# Fitting a minibinder to a mixed surface on a glycosyl transferase

A surface that sets greasy side chains beside charged ones poses an awkward chemical problem. A binder has to cover the nonpolar part without stripping water from charges that it cannot pair. The target here, a family 8 glycosyl transferase from Pseudomonadota, offered such a site: helical leucines, a valine and a tryptophan, bordered by arginines, acidic residues and loop backbone. All structures and changes in binding described here came from computation, not from experiment.

Target sequence: MDSQNVRRICVLRSGGEYTPAHVQWLAGRVDLLQWLVGKESKLHCLSDVKVRGVPHIPLRHGWPGWWAKMELFRPDLEGDLLYLDLDTVVRGDLQPLIDAAGGRTTMLSDFYWPERPASGLMYIAERDKARVWEAWCRDPAGHMRRRGGRGTLGDQGFLGRVLGDDVQRWQDVAPGQVVSYKAHCRQGVPAGARVVCFHGQPRPWAARDSSRNNWIPPLC

Starting binder, a helical miniprotein of 65 residues: MDKKFEFLLQAIADIGPTGASPEDRKKILKKLEEVMDEHPEYSVEIIDALAKTGMDYSKLEKKLK

Backbone model:
């Protein structure tokens, strides 16, 4: 697989916390930083509404909230993907992360429970899509109803069960390059970090101020 | 000033001394040289933003003439 053909992608289900403005916020920063390092790829948005200035891929199912991310594994969405949560700050070239993934599906180690995978930044290898999609489609409503303790909730719980706890982790293949706002940015962004994950609260636009977190782009 | 250009200046300034690898810095500086060639009216603002980053912008600074 030519790593330069890997689509950068985010997901928006309208009607919730996130809006087209949040997609434009992420895309604007991602696209500009990629352009600055000589790339012309654009962030795509898998969504139920078009977002001005952002390439659109339509959602085809009614799964709510974060469950819309399951459409990343649709068979018609061909090719490897680099998925970013909407509350992600990109600080450099993404190609080294794509190269580090080596064509293998890669998830986060959860920043507080490192044995568990997390879905805030994912390389999705084409060859894994069918297995995930088939497992999901056997009972989407059942998967959405599942309740559990820490780390078993949501899409990342489902993905961990299907892909296994040994799925490749960004912290292993790209150490220091994908970091947590809450865990790692208390004293500023660590040297070498390319991606800052906000995972939960606060959101980037709530954490920004002119003196402490001026490295977070303003929402408007 | 063009709003897209304001976003560019903010992105440069936000990189800061730790926000880009040495390899990324080379790419960024090369791209900004291209921007300065195409838009020389923005050269001072680009250099001012770079001064906040800790990158070695001396080559680009020489183009301010």
């Amino acid at each position: 697989m030519d790593s330069q053909n890997v689509r950068r992608i985010c997901v928006l289900r309208s009607g919730g916390e996130y809006t087209p403005a949040h997609v434009q916020w992420l895309a604007g920063r991602v696209d500009l930083l990629q352009w600055l390092v000589g790339k012309e790829s654009k962030l795509h948005c898998l969504s139920d509404v078009k977002v001005r200035g952002v390439p659109h891929i339509p959602l085809r199912h009614g799964w709510p909230g974060w469950w819309a991310k399951m459409e990343l594994f649709r068979p018609d969405l061909e090719g490897d993907l680099l998925y970013l949560d909407l509350d992600t700050v990109v600080r450099g070239d993404l190609q080294p992360l794509i190269d580090a993934a080596g064509g293998r599906t890669t998830m986060l180690s959860d920043f507080y429970w490192p044995e568990r995978p997390a879905s805030g930044l994912m390389y999705i290898a084409e060859r894994d899509k069918a297995r995930v999609w088939e497992a999901w489609c056997r009972d989407p409503a059942g998967h959405m109803r599942r309740r559990g303790g820490r780390g078993t909730l949501g899409d990342q719980g489902f993905l961990g069960r299907v892909l296994g706890d040994d799925v490749q982790r960004w912290q292993d293949v790209a150490p220091g390059q994908v970091v947590s706002y809450k865990a790692h940015c208390r004293q500023g962004v660590p040297a070498g970090a390319r991606v800052v994950c906000f995972h939960g609260q606060p959101r980037p636009w709530a954490a920004r101020d002119s003196s402490r977190n001026n490295w977070i782009p303003p929402l408007c | 000033m063009d709003k897209k250009f304001e976003f560019l200046l903010q992105a440069i300034a936000d990189i800061g001394p730790t926000g880009a690898s040495p390899e990324d810095r080379k790419k960024i500086l090369k791209k900004l040289e291209e921007v300065m060639d195409e838009h020389p009216e923005y050269s001072v603002e680009i250099i001012d933003a770079l001064a906040k980053t800790g990158m070695d912008y001396s080559k680009l600074e020489k183009k301010l003439k």

In the starting model, the binder's first helix laid L8 and A11 against the target's L32, with L8 also reaching L36, while binder D14 formed a salt bridge with target R29. From the second helix, binder K27, I28, K31, L32 and V35 covered the target's W35, L36 and V37. Binder D24 sat near the target's D93 and R194. Each variant carried one replacement in the binder and was compared with the current lead, the best design up to that point.

## The second helix and the target surface beneath it

K30->E was predicted to be neutral. Neither the lysine nor the glutamate made a lasting contact with the target, which probably explains why reversing the charge mattered so little. Elsewhere, the model lost the hydrogen bond from binder I15 to target R91, along with the salt bridges from binder D24 to target R194 and binder K27 to target D93. Those interactions could evidently come and go without much predicted effect. The starting design remained the current lead.

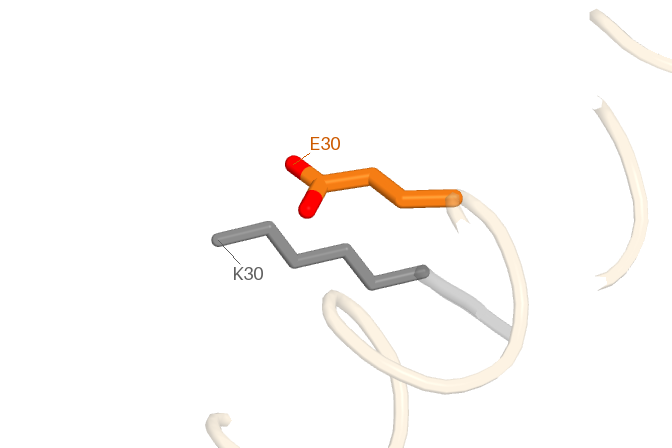
K30->E, with the old side chain in gray and the new one in orange; target residues, blue in these close-ups, are too distant to appear here. Each close-up shows one of several predicted models, with close polar atoms joined by dashes; the discussion ignores those that don't recur across predictions.

D24->W was predicted to diminish binding. The aspartate had rested on target V37, hydrogen-bonded to the backbone of D93 and paired with R194, although it also lay close to the negative charge of D93. With tryptophan, the binder could not be placed reliably on the target. A large aromatic ring may have been too bulky for this partly polar corner, and the replacement was dropped.

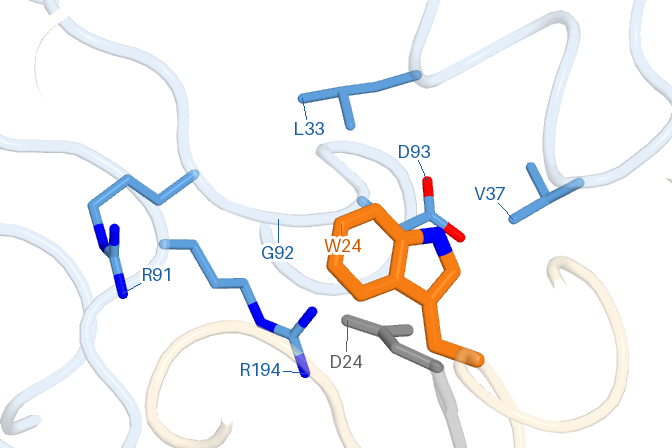
D24->W, shown with target L33, V37, R91, G92, D93 and R194.

A loss of binding was also predicted for K31->L. The binder's lysine had lain against target W35 and L36, as lysine can because its charged tip sits on a long hydrocarbon stem. Leucine might seem a natural partner for such residues, yet the variant had no dependable bound structure. Hydrophobicity alone was apparently not enough.

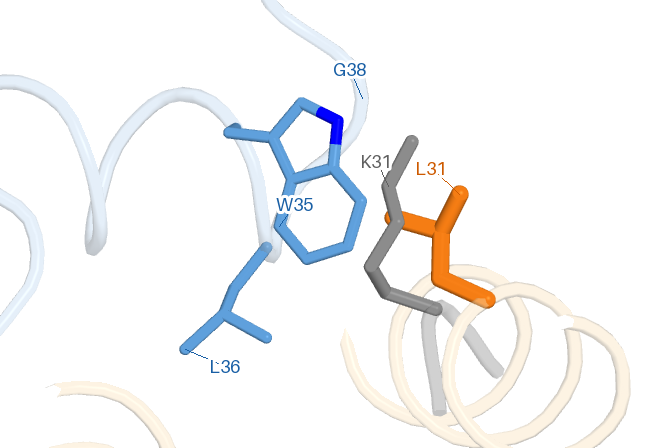
K31->L beside target W35, L36 and G38.

K31->Y was predicted to be deleterious. An aromatic ring could in principle have taken over the lysine's contact with target W35 and L36, but the binding pose became uncertain. Tyrosine is broad, rigid and uncharged, and any of these differences could have mattered.

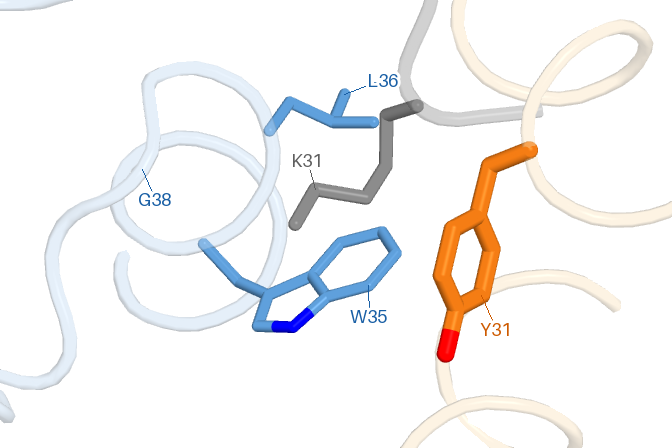
K31->Y with target W35, L36 and G38.

With K31->E, the prediction was again for diminished binding. Glutamate kept a flexible, charged side chain at the position facing target W35 and L36, but shortened it and reversed its sign. No trustworthy pose emerged, which suggested that simply being polar did not substitute for lysine either.

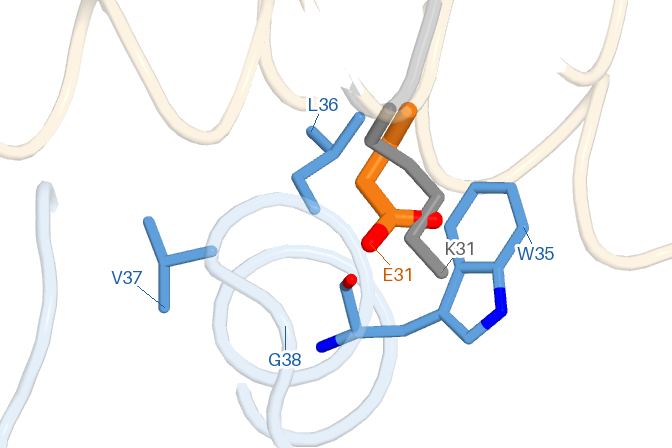
K31->E, with the variant laid onto the earlier design's pose, near target W35, L36, V37 and G38.

Replacing the binder's own leucine, L32->Y, was predicted to be deleterious. That leucine had made a simple aliphatic contact with target L36, whereas the tyrosine variant could not be positioned with confidence. The larger ring and its hydroxyl may have disturbed the interface or the packing of the binder's helices.

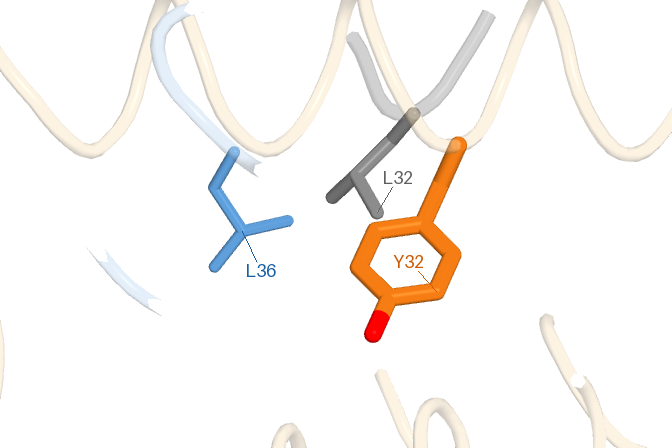
Binder L32->Y next to target L36.

K31->V, too, was predicted to diminish binding, and its bound arrangement was unresolved. Valine is short and branches close to the backbone, so it plausibly could not span target W35 and L36 as lysine had. It is also less well suited to a helix. None of these replacements was kept, and the starting design was still the current lead.

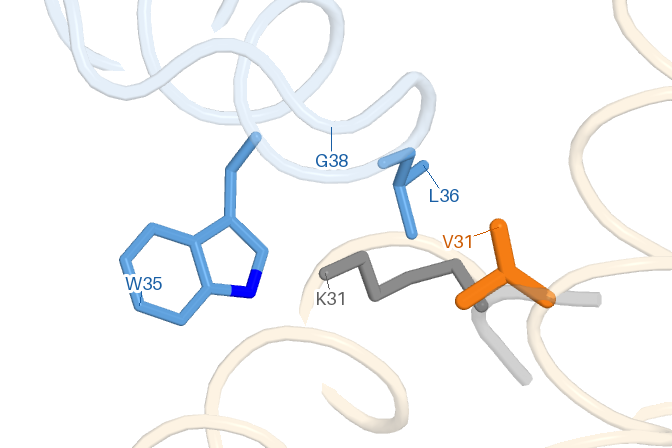
K31->V alongside target W35, L36 and G38.

## The margins of the hydrophobic patch

F7->Q was predicted to boost binding. The binder's phenylalanine had only grazed target L32, and the glutamine did the same, so the contacts did not explain the gain. One possibility is that a polar, helix-friendly residue suited this marginal position better than a ring with little to cover. This variant became the current lead, and Q7 was carried forward.

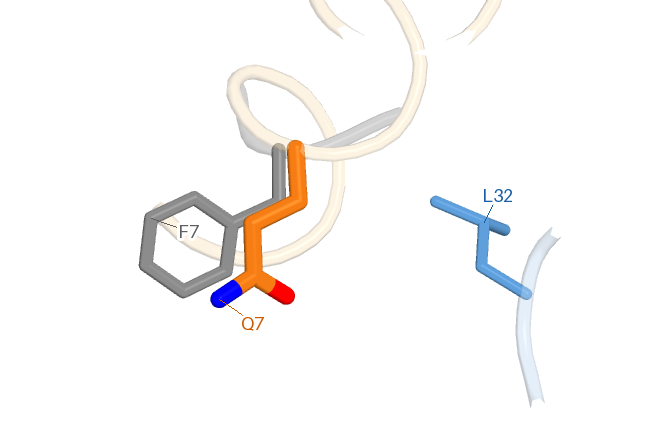
F7->Q near target L32.

K31->Y, now made in the Q7 background, was predicted to diminish binding sharply. The lysine in the current lead still lay across target W35 and L36, and tyrosine once more left the complex without a reliable pose. The change in the first helix had not made the second tolerant of this ring, so K31 stayed.

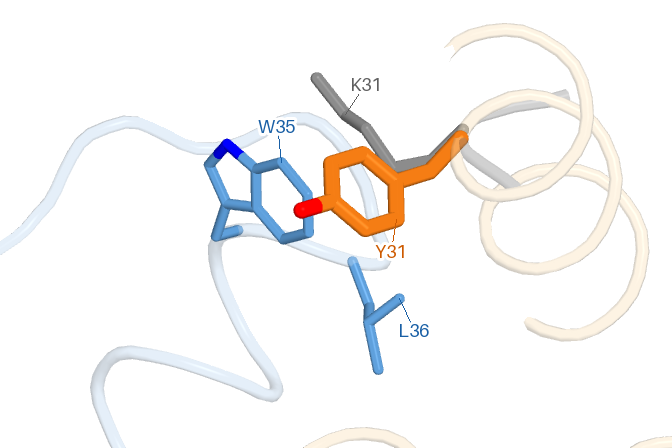
K31->Y in the Q7 background, with the variant laid onto the earlier design's pose, beside target W35 and L36.

The predicted effect of Q10->T was neutral. The binder's glutamine had hydrogen-bonded to the backbone of target N214, while the shorter threonine merely brushed N214 and R29. An exposed hydrogen bond competes with water and is often worth little, which may be why its loss went unpunished. The current lead kept Q10.

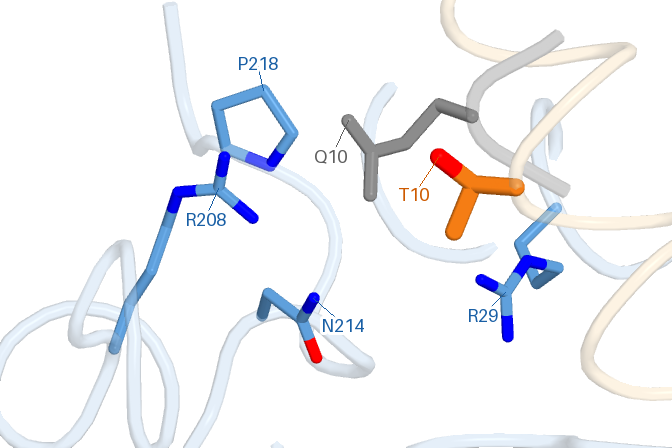
Q10->T with target R29, R208, N214 and P218.

## The loops around target D93 and G192

D24->N was predicted to be beneficial. Asparagine kept the contact with target V37 and hydrogen-bonded to D93. It gave up the aspartate's salt bridge with R194, but it also removed a negative charge from beside the target's own carboxylate. Relief of that repulsion, with almost no change in size, is a reasonable explanation, and it fits the poor prediction for tryptophan, which had removed the charge but added much bulk.

The interface also shifted. Binder T18 settled against target R91 and R194 and made a backbone hydrogen bond to R194, while binder L32 and V35 lost their contacts with target L36 and W35, respectively. These shifts may have shared in the effect. The variant, with Q7 and N24, became the current lead.

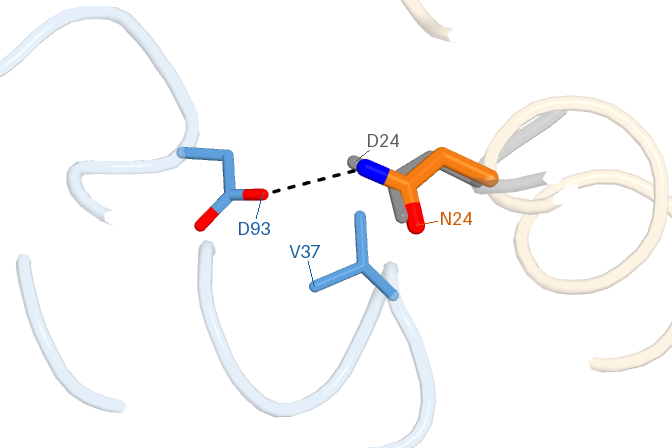
D24->N, with the old binder laid onto the new pose, near target V37 and D93.

For P17->D, the prediction was a large boost in binding. The binder's proline had been linked to target G192 only by a hydrogen bond between the two backbones. Aspartate formed a salt bridge with target R91, lay against A191 and hydrogen-bonded to the backbone of G192. A short carboxylate seemed well matched to a spot that offered both a positive side chain and accessible loop backbone, though removing proline's conformational constraint could also have helped.

Binder N24 lost its hydrogen bond to target D93 in this model, a hint that this bond was not essential to asparagine's advantage. D17 joined Q7 and N24 in the current lead.

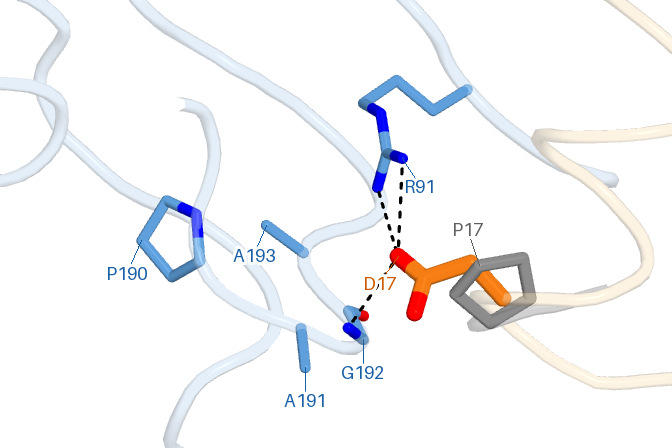
P17->D among target R91, P190, A191, G192 and A193.

## The nonpolar contact and the third helix

I28->M was predicted to leave binding essentially unchanged. The binder's isoleucine had touched target L36 and V37 and shared a backbone hydrogen bond with L36. Methionine kept the bond and the L36 contact but no longer reached V37. Nearby, binder K27 gained a contact with target G38, and binder K31 lost its contact with L36. The position seemed to accept either nonpolar shape, and I28 was retained.

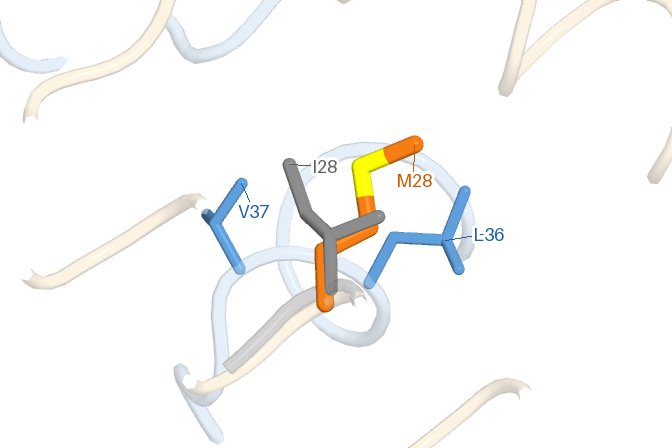
I28->M against target L36 and V37.

A51->S was likewise predicted to be neutral. This position in the binder's third helix had no persistent contact with the target as either alanine or serine. A small change away from the interface had little to act on, and it was not carried forward.

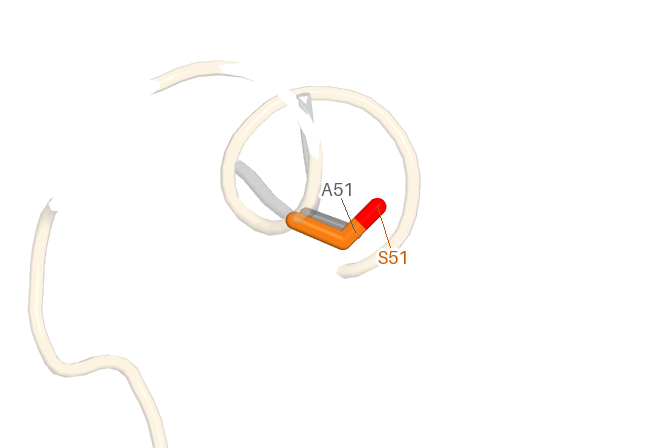
A51->S, with no target residue near enough to be drawn.

## The target's arginines R29 and R91

D14->S was predicted to be deleterious. In the current lead, the binder's aspartate formed salt bridges with both target R29 and R91. Serine still touched R91 and hydrogen-bonded to its backbone, but it could pair with neither charge. Binder Q10 picked up hydrogen bonds to target R29 and the N214 backbone, and binder D17 switched to holding target G192 through its own backbone. These neutral interactions apparently did not make up for the lost ion pairs, and the variant was set aside.

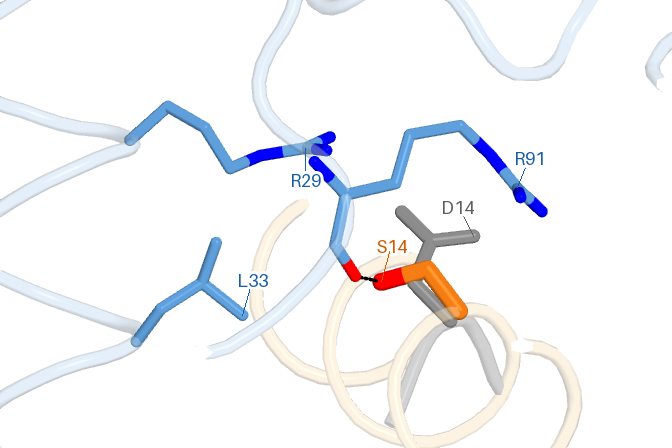
D14->S with target R29, L33 and R91.

D14->E was predicted to diminish binding greatly. Glutamate preserved the salt bridge with target R29, but only rested against R91 without pairing with it. Binder D17 also lost its hydrogen bond to the target's G192 backbone, while new bonds appeared from binder Q10 to the backbone of target W215 and from binder N24 to target D93.

The extra methylene may have placed the carboxylate where it could no longer serve both arginines. Together with the serine variant, this suggested that the position needed both the charge and the short reach of aspartate, although the contacts did not fully explain why glutamate fared worse than serine. D14 was retained.

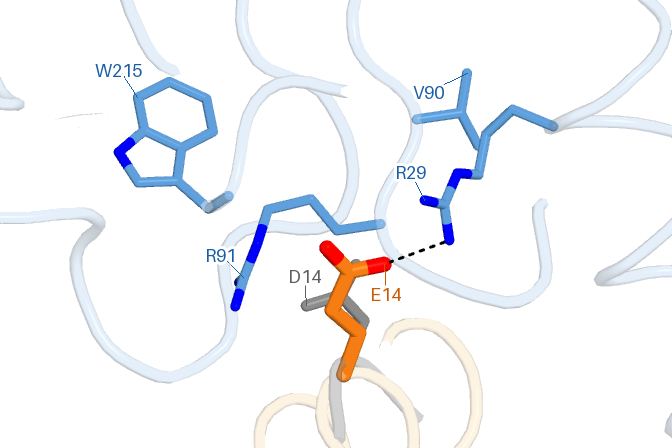
D14->E with target R29, V90, R91 and W215.

## The lysines along target W35 to V37

K27->R was neutral in its predicted effect. Arginine lay on target V37 just as the binder's lysine had, and its positive charge came close to target K39. Any repulsion there seemed too small to matter, and the current lead kept K27.

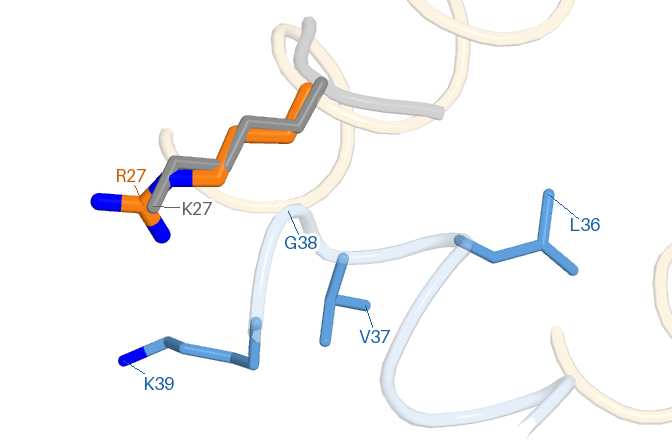
K27->R near target L36, V37, G38 and K39.

K31->M was predicted to diminish binding. Methionine, long and unbranched like lysine, preserved the contacts with target W35 and L36. Elsewhere, binder D17 changed to a backbone-to-backbone bond with target G192, and binder N24 regained its bond to target D93. The local packing therefore did not explain the loss. Every replacement tried at this position had removed the positive charge, so that charge may have mattered, perhaps through attraction to the nearby target E40, although no such salt bridge was seen. The lysine stayed.

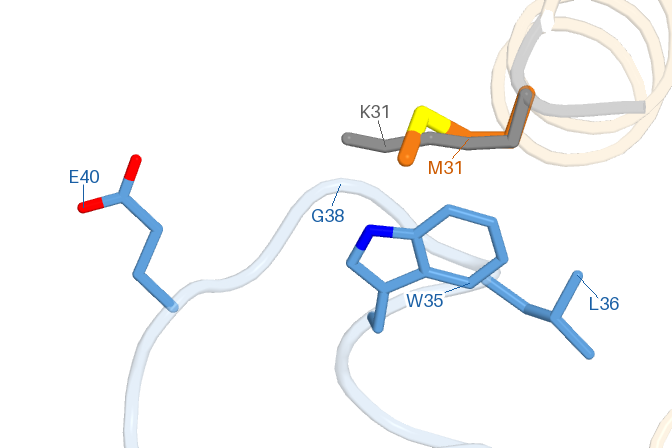
K31->M with target W35, L36, G38 and E40.

## What this target asks of a binder

The best design overall was F7->Q + P17->D + D24->N. It was predicted to bind far better than the starting design, and its interface was modelled with confidence.

Final binder: MDKKFEQLLQAIADIGDTGASPENRKKILKKLEEVMDEHPEYSVEIIDALAKTGMDYSKLEKKLK

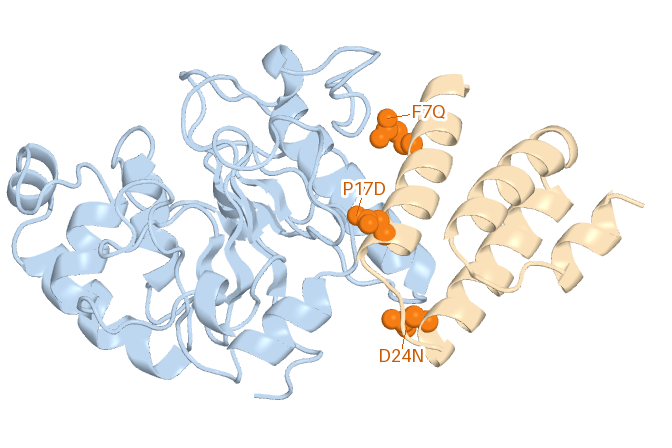
The final complex, with the target in pale blue, the binder in pale orange and the side chains that differ from the start as orange spheres.

The predictions favored a nonpolar center with closely fitted polar residues around it. In the final model, binder L8, A11, I15, I28 and L32 covered the target's L32, L33, L36 and V37. Of these binder positions, 28 accepted methionine, 32 fared poorly with tyrosine, and the others were not varied. Binder T18 against target R91 and R194, and binder K3 against target C220, also made contacts that no replacement tested.

At the charged border, the predictions favored aspartate at binder position 14, between target R29 and R91, and another at 17, engaging R91 and the G192 backbone. They preferred a small neutral amide at 24, near target D93, and glutamine over phenylalanine at 7. Across target W35 and L36, lysine at 31 outperformed every alternative tried, whereas binder positions 10, 27, 30 and 51 each tolerated the replacement made there.

The changes to avoid, by these predictions, were lengthening or neutralizing the acid at 14, placing a like charge or a bulky ring at 24, and trading K31 for a nonpolar, aromatic or acidic residue.